User: The target is the helix-hairpin-helix DNA-binding motif class 1 domain-containing protein from Gammaproteobacteria, and the binder is a 73-residue minibinder.
Target sequence: MVKLLKRMLFLVSLLGSGLLFAEPVNVNTADAAQIAIALDGIGMTKAEEIVRYRETHGPFLSTDDLLKVKGIGEKTVEKNRENIEFQHDPGPQ
Starting binder sequence: SPLVKRLISFVALFISEIIRVLEENEDDEEAEEEARLAIELFNLILRENPEVARVVREHPDEILRAVREKLAQ
Structures and binding outcomes here are all computed estimates, and only experiments could confirm them. The first design combines Ala31→Phe and Leu37→Phe, both on the binder's helix 2. What do they do?

Reply: Predicted binding is unchanged, so the parent sequence stays as it is. Ala31 touches the target's Met1 and Leu37 touches its Leu5; both phenylalanines keep those same partners. Nearby, binder Asn25 loses Met1 and Glu34 loses its packing on Val2. Probably the added aromatic bulk finds no new surface to cover.

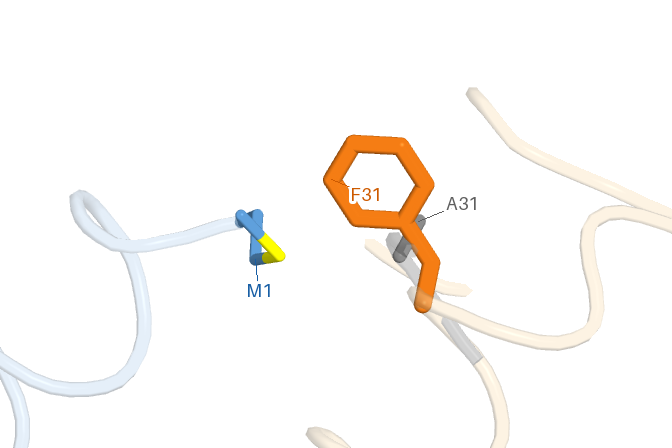
Ala31→Phe beside target Met1, with the old side chain in gray, the new one in orange and the target's residues in blue. Only one of the repeated predictions is pictured each time, with dashes for its possible hydrogen bonds; the discussion ignores those that don't recur across predictions.

User: The next design has three mutations: Arg6→Leu and Ser9→Thr on helix 1, and Leu37→Phe again. How does it fare?

Reply: It is less likely to bind, by the model, and is dropped. In the parent sequence, Arg6 forms a salt bridge with target Glu23, hydrogen bonds to the backbone of Leu20 and Ala22 and to Asn83, and packs on Phe21 and Ala38. Ser9 hydrogen-bonds to the backbone of Ile37. The variant's placement is too uncertain to read new contacts. Leucine cannot replace arginine's charge or hydrogen bonds, which is a likely part of the loss, though the three changes are not separated.

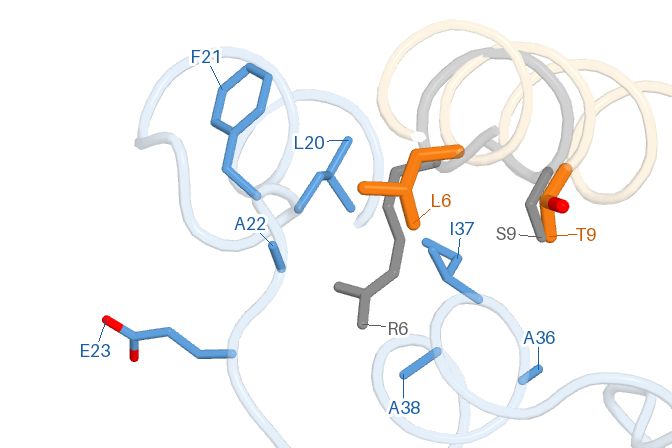
Arg6→Leu and Ser9→Thr near target Leu20, Phe21, Ala22, Glu23 and Ile37.

User: What about Ala38→Met with Leu41→Glu, both on helix 2?

Reply: This pair scores below the parent sequence, which is kept. Ala38 lies at the edge of target Leu4 and Met8, while Leu41 packs on Met8 and Val12. No reliable bound arrangement is predicted for the variant. A plausible reason is that Glu41 puts a negative charge against a greasy patch, but Met38 could also contribute.

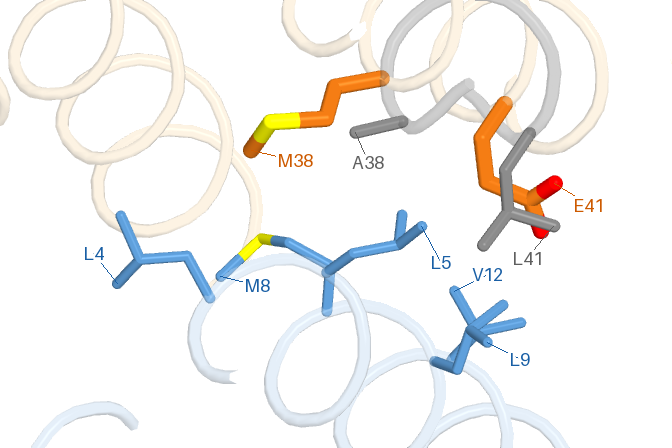
Leu41→Glu and Ala38→Met facing target Leu4, Met8 and Val12.

User: Staying on helix 2, suppose Glu34→Phe is combined with Leu37→Trp?

Reply: The design comes out behind in the prediction, and neither mutation is carried forward. Glu34 packs on target Met1 and Val2 and its side chain hydrogen-bonds to the backbone of Val2; Leu37 packs on Leu5. The model does not settle on a position for the mutant, so its contacts are unknown. Phenylalanine cannot make glutamate's side-chain hydrogen bond, which may matter, but tryptophan's share can't be told apart.

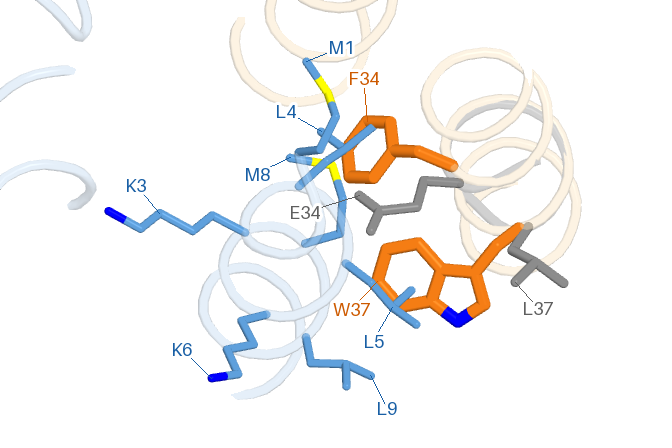
Glu34→Phe and Leu37→Trp, laid onto the earlier design's position, near target Met1, Leu4, Leu5 and Met8.

User: Now Arg20→Gln on helix 1 and Ala31→Val on helix 2?

Reply: The model sees no real difference, and the parent sequence stands. Arg20 only grazes target Thr45, and Gln20 has no lasting contact. Val31 gives up Ala31's touch on Met1, while Asn25 also loses Met1 and Gln73 loses Gly41. Since these losses cost little overall, they were probably minor contacts.

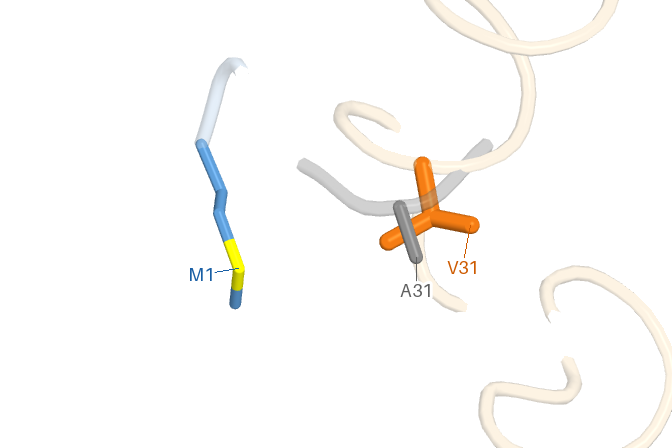
Ala31→Val near target Met1.

User: Three mutations on helix 1 come next: Arg6→Tyr, Phe14→Gly and Val21→Gly. Do they help or hurt?

Reply: They hurt: predicted binding is reduced, and the parent sequence remains. Arg6 has the polar network already described, Phe14 packs on target Met8 and Leu11, and Val21 packs on Leu4. The mutant's bound position is not predicted with confidence. Glycine has no side chain to fill either greasy contact, and tyrosine lacks arginine's positive charge; any of these could explain the drop.

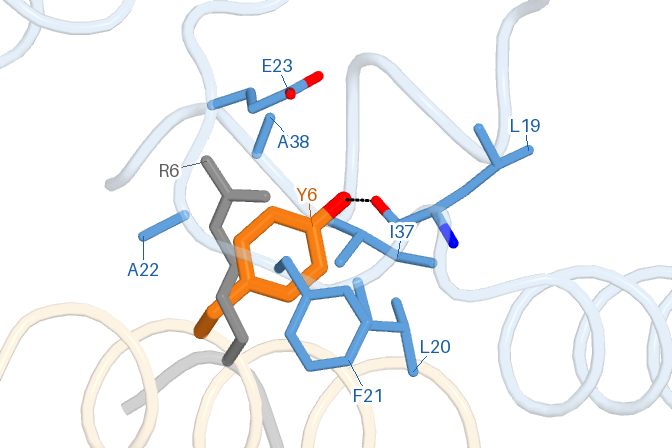
Arg6→Tyr near target Leu20, Phe21, Ala22, Glu23 and Ala38.

User: What if Val21 becomes larger instead, with Val21→Phe as the only mutation?

Reply: It is more likely to bind, by the model, so Phe21 joins the parent sequence. Both valine and phenylalanine pack on target Leu4. Elsewhere, Arg6 loses its packing and salt bridge with Glu23, and Ala31 loses Met1. The contact list therefore doesn't show where the gain comes from; a larger greasy surface against Leu4 is a reasonable guess.

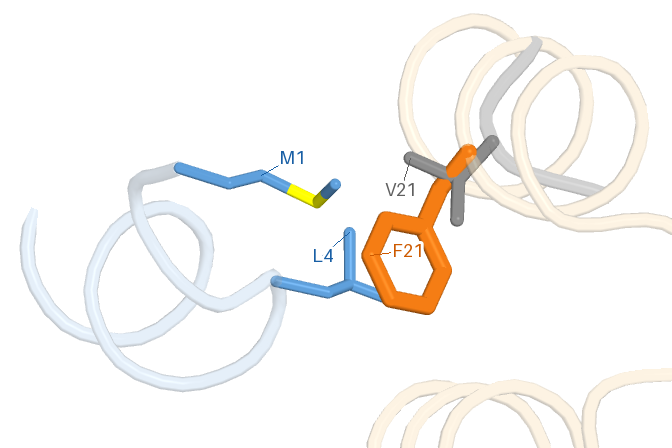
Val21→Phe beside target Met1 and Leu4.

User: With Phe21 in place, how do Arg6→Lys and Leu13→Asn do together?

Reply: Far worse than the parent sequence, in the prediction, so both are rejected. Arg6 at this stage hydrogen-bonds to the backbone of target Leu20 and Ala22 and to Asn83, and packs on Phe21 and Ala38. Leu13, also on helix 1, packs on Ala36 and Ile37. No dependable placement emerges for the double mutant. Asparagine is polar where leucine meets a greasy surface, a likely problem, but lysine's effect isn't isolated, even though it keeps the positive charge.

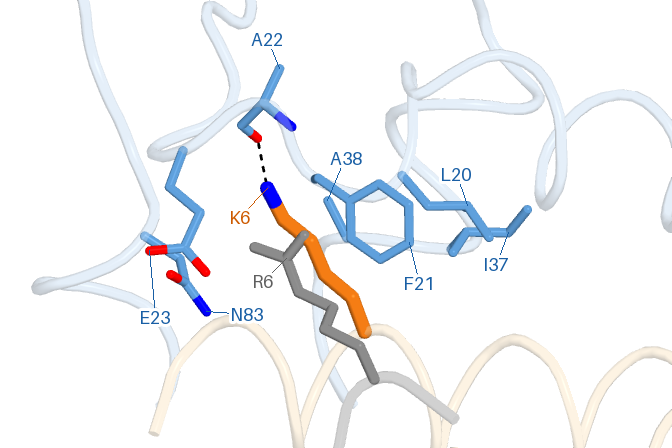
Arg6→Lys near target Leu20, Phe21, Ala22, Glu23 and Asn83.

User: Asp27→Gly is a single mutation in the loop between helices 1 and 2. Does it matter?

Reply: Not noticeably: the two sequences come out level, and Asp27 is retained. Neither the aspartate nor the glycine holds a steady contact with the target, which fits the flat result.

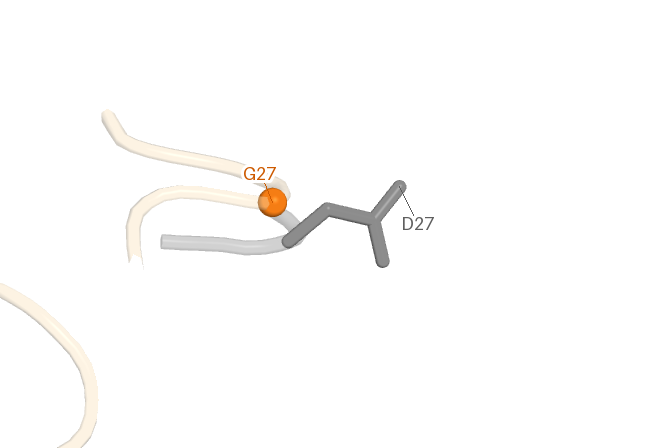
Asp27→Gly in the binder's loop, with no target residue close enough to be drawn.

User: Consider Leu3→Glu near the start of helix 1, together with Ile45→Leu on helix 2.

Reply: This design scores above the parent sequence, and both mutations are carried forward. Glu3 still packs on target Phe21, as Leu3 did. Leu45 keeps Ile45's contact with Val12 and adds Leu15. Arg6 also regains its packing and salt bridge with Glu23, and Leu13 gains Ala33. The extra greasy contact at Leu45 may help, but the pair was tested together, so neither earns sole credit.

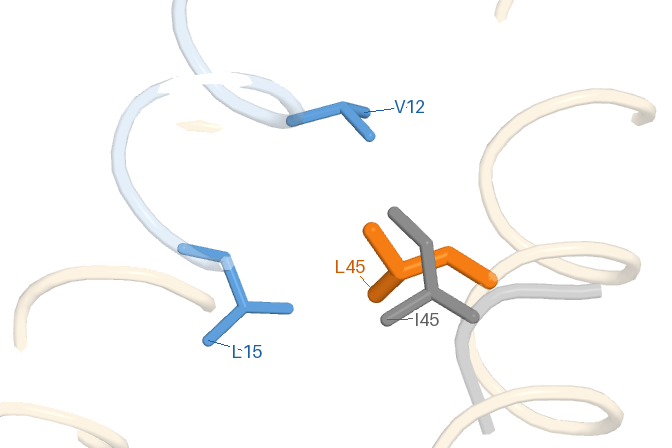
Ile45→Leu packing near target Val12 and Leu15.

User: At the last residue, what does Gln73→Asn do on its own?

Reply: It improves predicted binding, and Asn73 is kept. Gln73 packs on target Thr45 and Lys46. Asn73 packs on Gly41, Ile42 and Lys46, hydrogen-bonds to Lys46, and pairs through its backbone with the backbone of Gly43 and Lys46. Glu34 gains Lys3, while Arg6 loses its packing on Glu23. The shorter polar side chain probably suits this loop better.

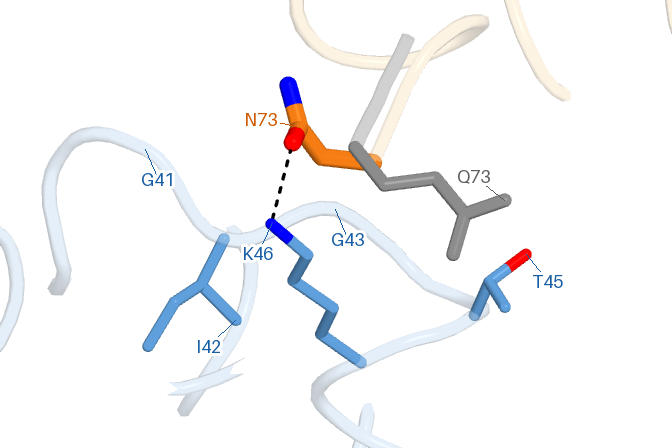
Gln73→Asn at target Gly41, Ile42, Gly43 and Lys46.

User: Back on helix 1, how about Pro2→Arg with Phe14→Met?

Reply: The pair comes out ahead in the prediction and enters the parent sequence. Pro2 has no steady contact, whereas Arg2 packs on target Glu23 and forms a salt bridge with it. Met14 keeps Phe14's contacts with Met8 and Leu11. Ile18 gains Leu4, and Glu34 exchanges Lys3 for Met1 and a side-chain hydrogen bond to the backbone of Val2. The new opposite-charge pairing is a likely contributor, though Met14 arrived alongside it.

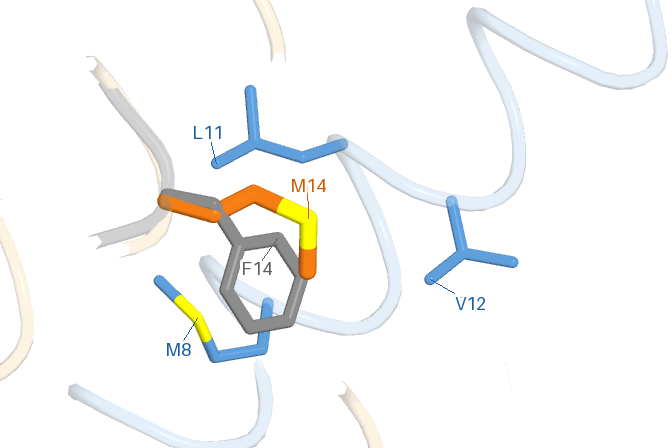
Phe14→Met packing against target Met8 and Leu11.

User: What of Leu13→Met, Leu41→Ile and Asn73→Met in one design?

Reply: It falls far below the parent sequence in the prediction, so none is kept. Met13 loses target Ala33 but gains Leu11. Ile41 keeps only Leu9, losing Met8 and Val12. Met73 still packs on Gly41 and Ile42 and adds Gly43, but loses Lys46 and every hydrogen bond Asn73 made. Arg6 also loses Asn83, and Glu34 its contacts with Met1 and Val2. Methionine's side chain can't replace asparagine's hydrogen bonding, one probable cause among three changes.

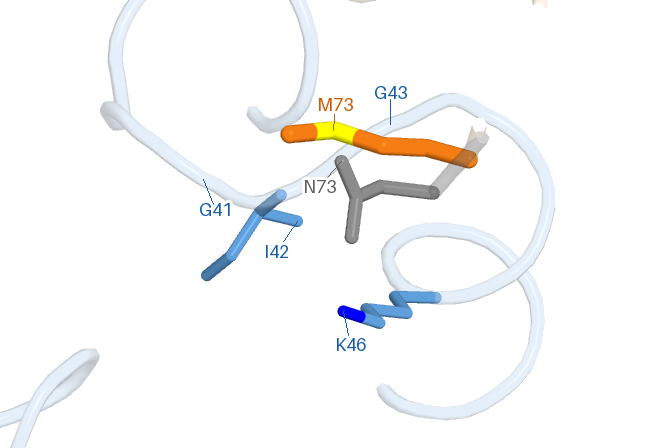
Asn73→Met at target Gly41, Ile42, Gly43 and Lys46.

User: Next, Glu23→Arg at the end of helix 1, Ala38→Ser on helix 2 and Ala66→Val on helix 4?

Reply: Predicted binding is improved, and all three are carried forward. Neither residue 23 nor residue 66 steadily touches the target before or after mutation, and Ser38 keeps Ala38's packing on Leu4 and Met8. Lys70 gains a hydrogen bond to the backbone of Leu39 and packing on Gly43, while Glu34 loses Met1 and its hydrogen bonds to the backbone of Val2 and Lys3. These contacts don't reveal which mutation helps, or why.

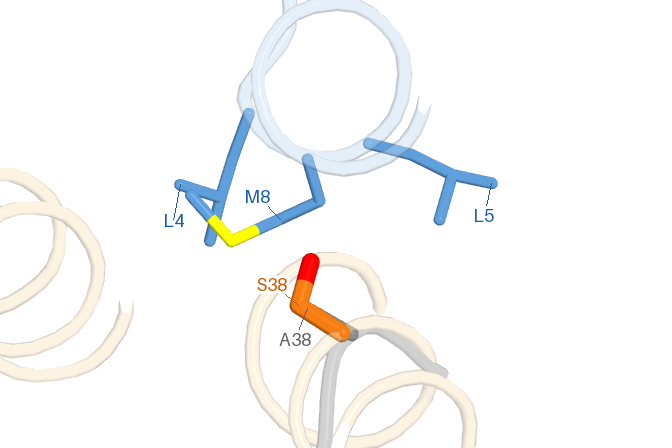
Ala38→Ser between target Leu4, Leu5 and Met8.

User: Does combining Arg2→Lys, Glu17→Tyr and Glu34→Asp change anything?

Reply: Overall, no: the design ties with the parent sequence, which is retained. Lys2 preserves the salt bridge with target Glu23. Glu17 has a salt bridge with Arg7 and packs on Arg7, Met8 and Met44; Tyr17 keeps that packing, adds Leu11, and hydrogen-bonds to Arg7 instead. Asp34 trades Lys3 for Val2 and Leu4 and hydrogen-bonds to the backbone of Lys3, Leu4 and Leu5. Ser9 loses its hydrogen bond to Ile37. Gains and losses seem to balance.

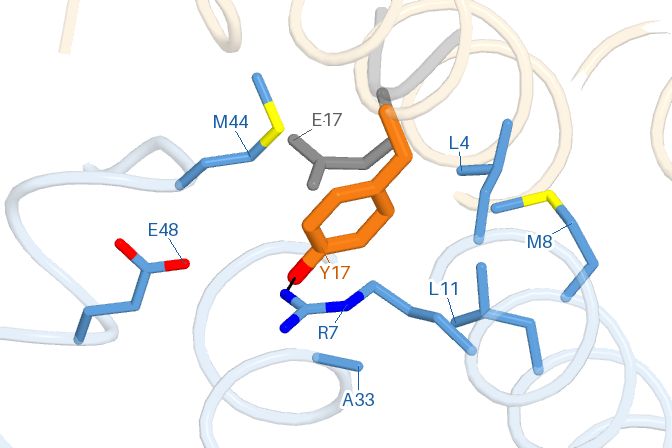
Glu17→Tyr near target Arg7, Met8, Leu11 and Met44.

User: And Arg6→Ser with Glu17→Met?

Reply: This one is less likely to bind, by the model, and is set aside. Ser6 keeps target Phe21 and a hydrogen bond to Glu23, but loses the salt bridge, the links to Leu20, Ala22 and Asn83, and the packing on Ala38. Met17 gains Leu11 but loses Met8 and the salt bridge with Arg7. Serine is probably too short, and it is uncharged, to do arginine's work; Met17 may add to the loss.

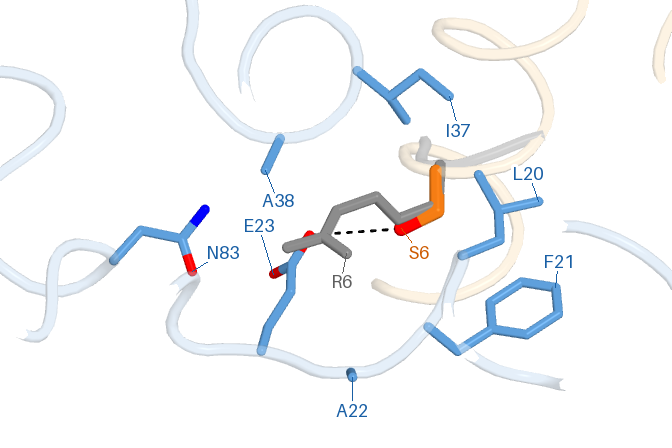
Arg6→Ser near target Leu20, Phe21, Ala22, Glu23 and Asn83.

User: Try two lysines: Lys5→Val on helix 1 and Lys70→His on helix 4.

Reply: Predicted binding drops sharply, so both lysines stay. Lys5 forms a salt bridge with target Asp40; Val5 has no steady contact. Lys70 hydrogen-bonds to the backbone of Ala36, Leu39 and Ile42, and His70 retains only the packing on Gly43. Glu69 loses its hydrogen bond to Gly41, and Asn73 loses Gly41 and Ile42. Uncharged valine cannot pair with Asp40, a likely factor, but the two losses are not separated.

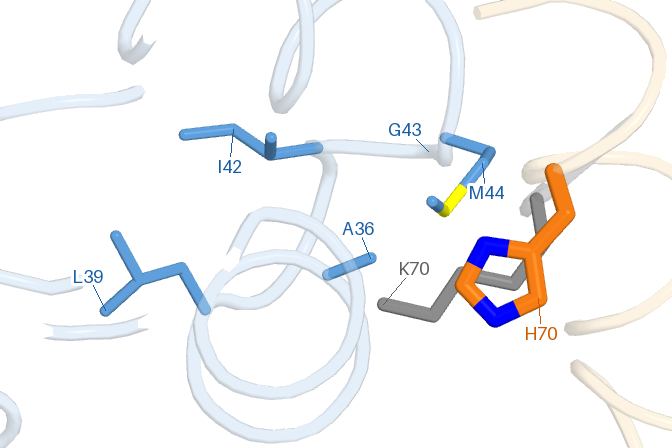
Lys70→His near target Ala36, Leu39, Ile42 and Gly43.

User: Finally, Phe10→Val alone, in the middle of helix 1's contact face?

Reply: It ranks far behind the parent sequence, so Phe10 stays. Phe10 packs on target Leu11, Leu15 and Leu20. Val10 keeps the latter two and gains Ile37, but loses Leu11; Arg6 also loses Phe21, Glu23 and Asn83. Valine is probably too small to fill the space phenylalanine occupies.

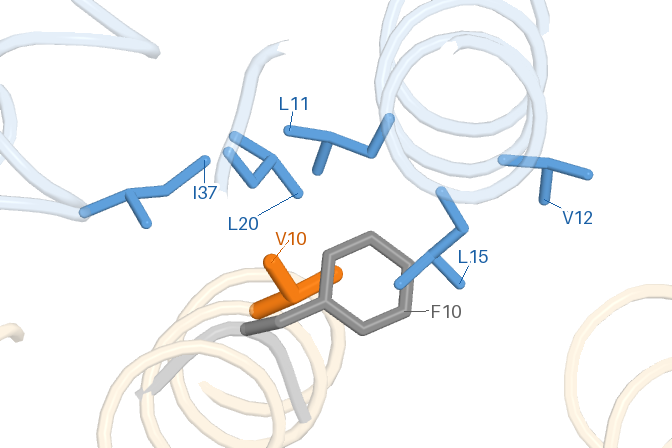
Phe10→Val near target Leu11, Leu15, Leu20 and Ile37.

User: Which sequence leads overall?

Reply: The leader is the parent sequence that gained Glu23→Arg, Ala38→Ser and Ala66→Val, on top of Pro2→Arg, Leu3→Glu, Phe14→Met, Val21→Phe, Ile45→Leu and Gln73→Asn. It is predicted to bind far better than the starting sequence.
Final binder sequence: SREVKRLISFVALMISEIIRFLRENEDDEEAEEEARLSIELFNLLLRENPEVARVVREHPDEILRVVREKLAN

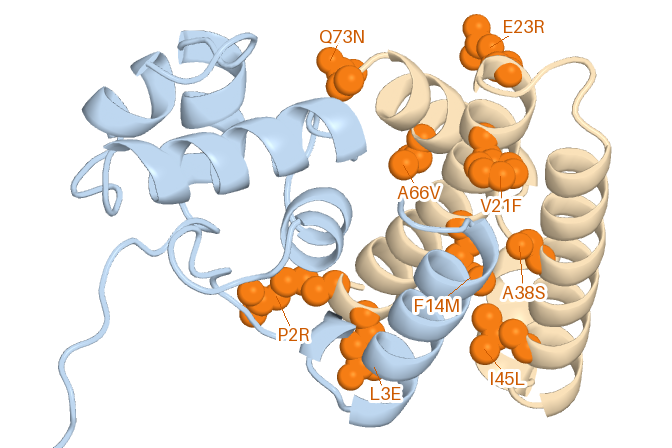
The whole final complex, with the target in pale blue, the binder in pale orange and the side chains changed from the start as orange spheres.

User: So what does this target want from a binder?

Reply: The predictions favor a greasy helix 1 face with charged and polar contacts around it. Phe10 has the clearest support, since shrinking it alone is costly. Phe21 is favored over valine against target Leu4. Leu13 looks best left as leucine, and position 14 accepts methionine, though those changes came in combinations. On helix 2, leucines at 41 and 45 suit the target's Met8, Val12 and Leu15; a charge at 41 is best avoided.

Arg6 appears central: every design replacing it ranks lower, always with other mutations present. A positive residue at 2 can pair with target Glu23, and Lys5 with Asp40. Lys70 suits the backbone around Ala36 to Ile42, but Lys5 and Lys70 were only tested together. Position 17 is more forgiving: tyrosine holds level in a combination, while methionine appears only in a weaker one. At 73, the predictions favor a short polar asparagine over glutamine, and advise against greasy methionine more tentatively. Changes at 27 and 31 promise little.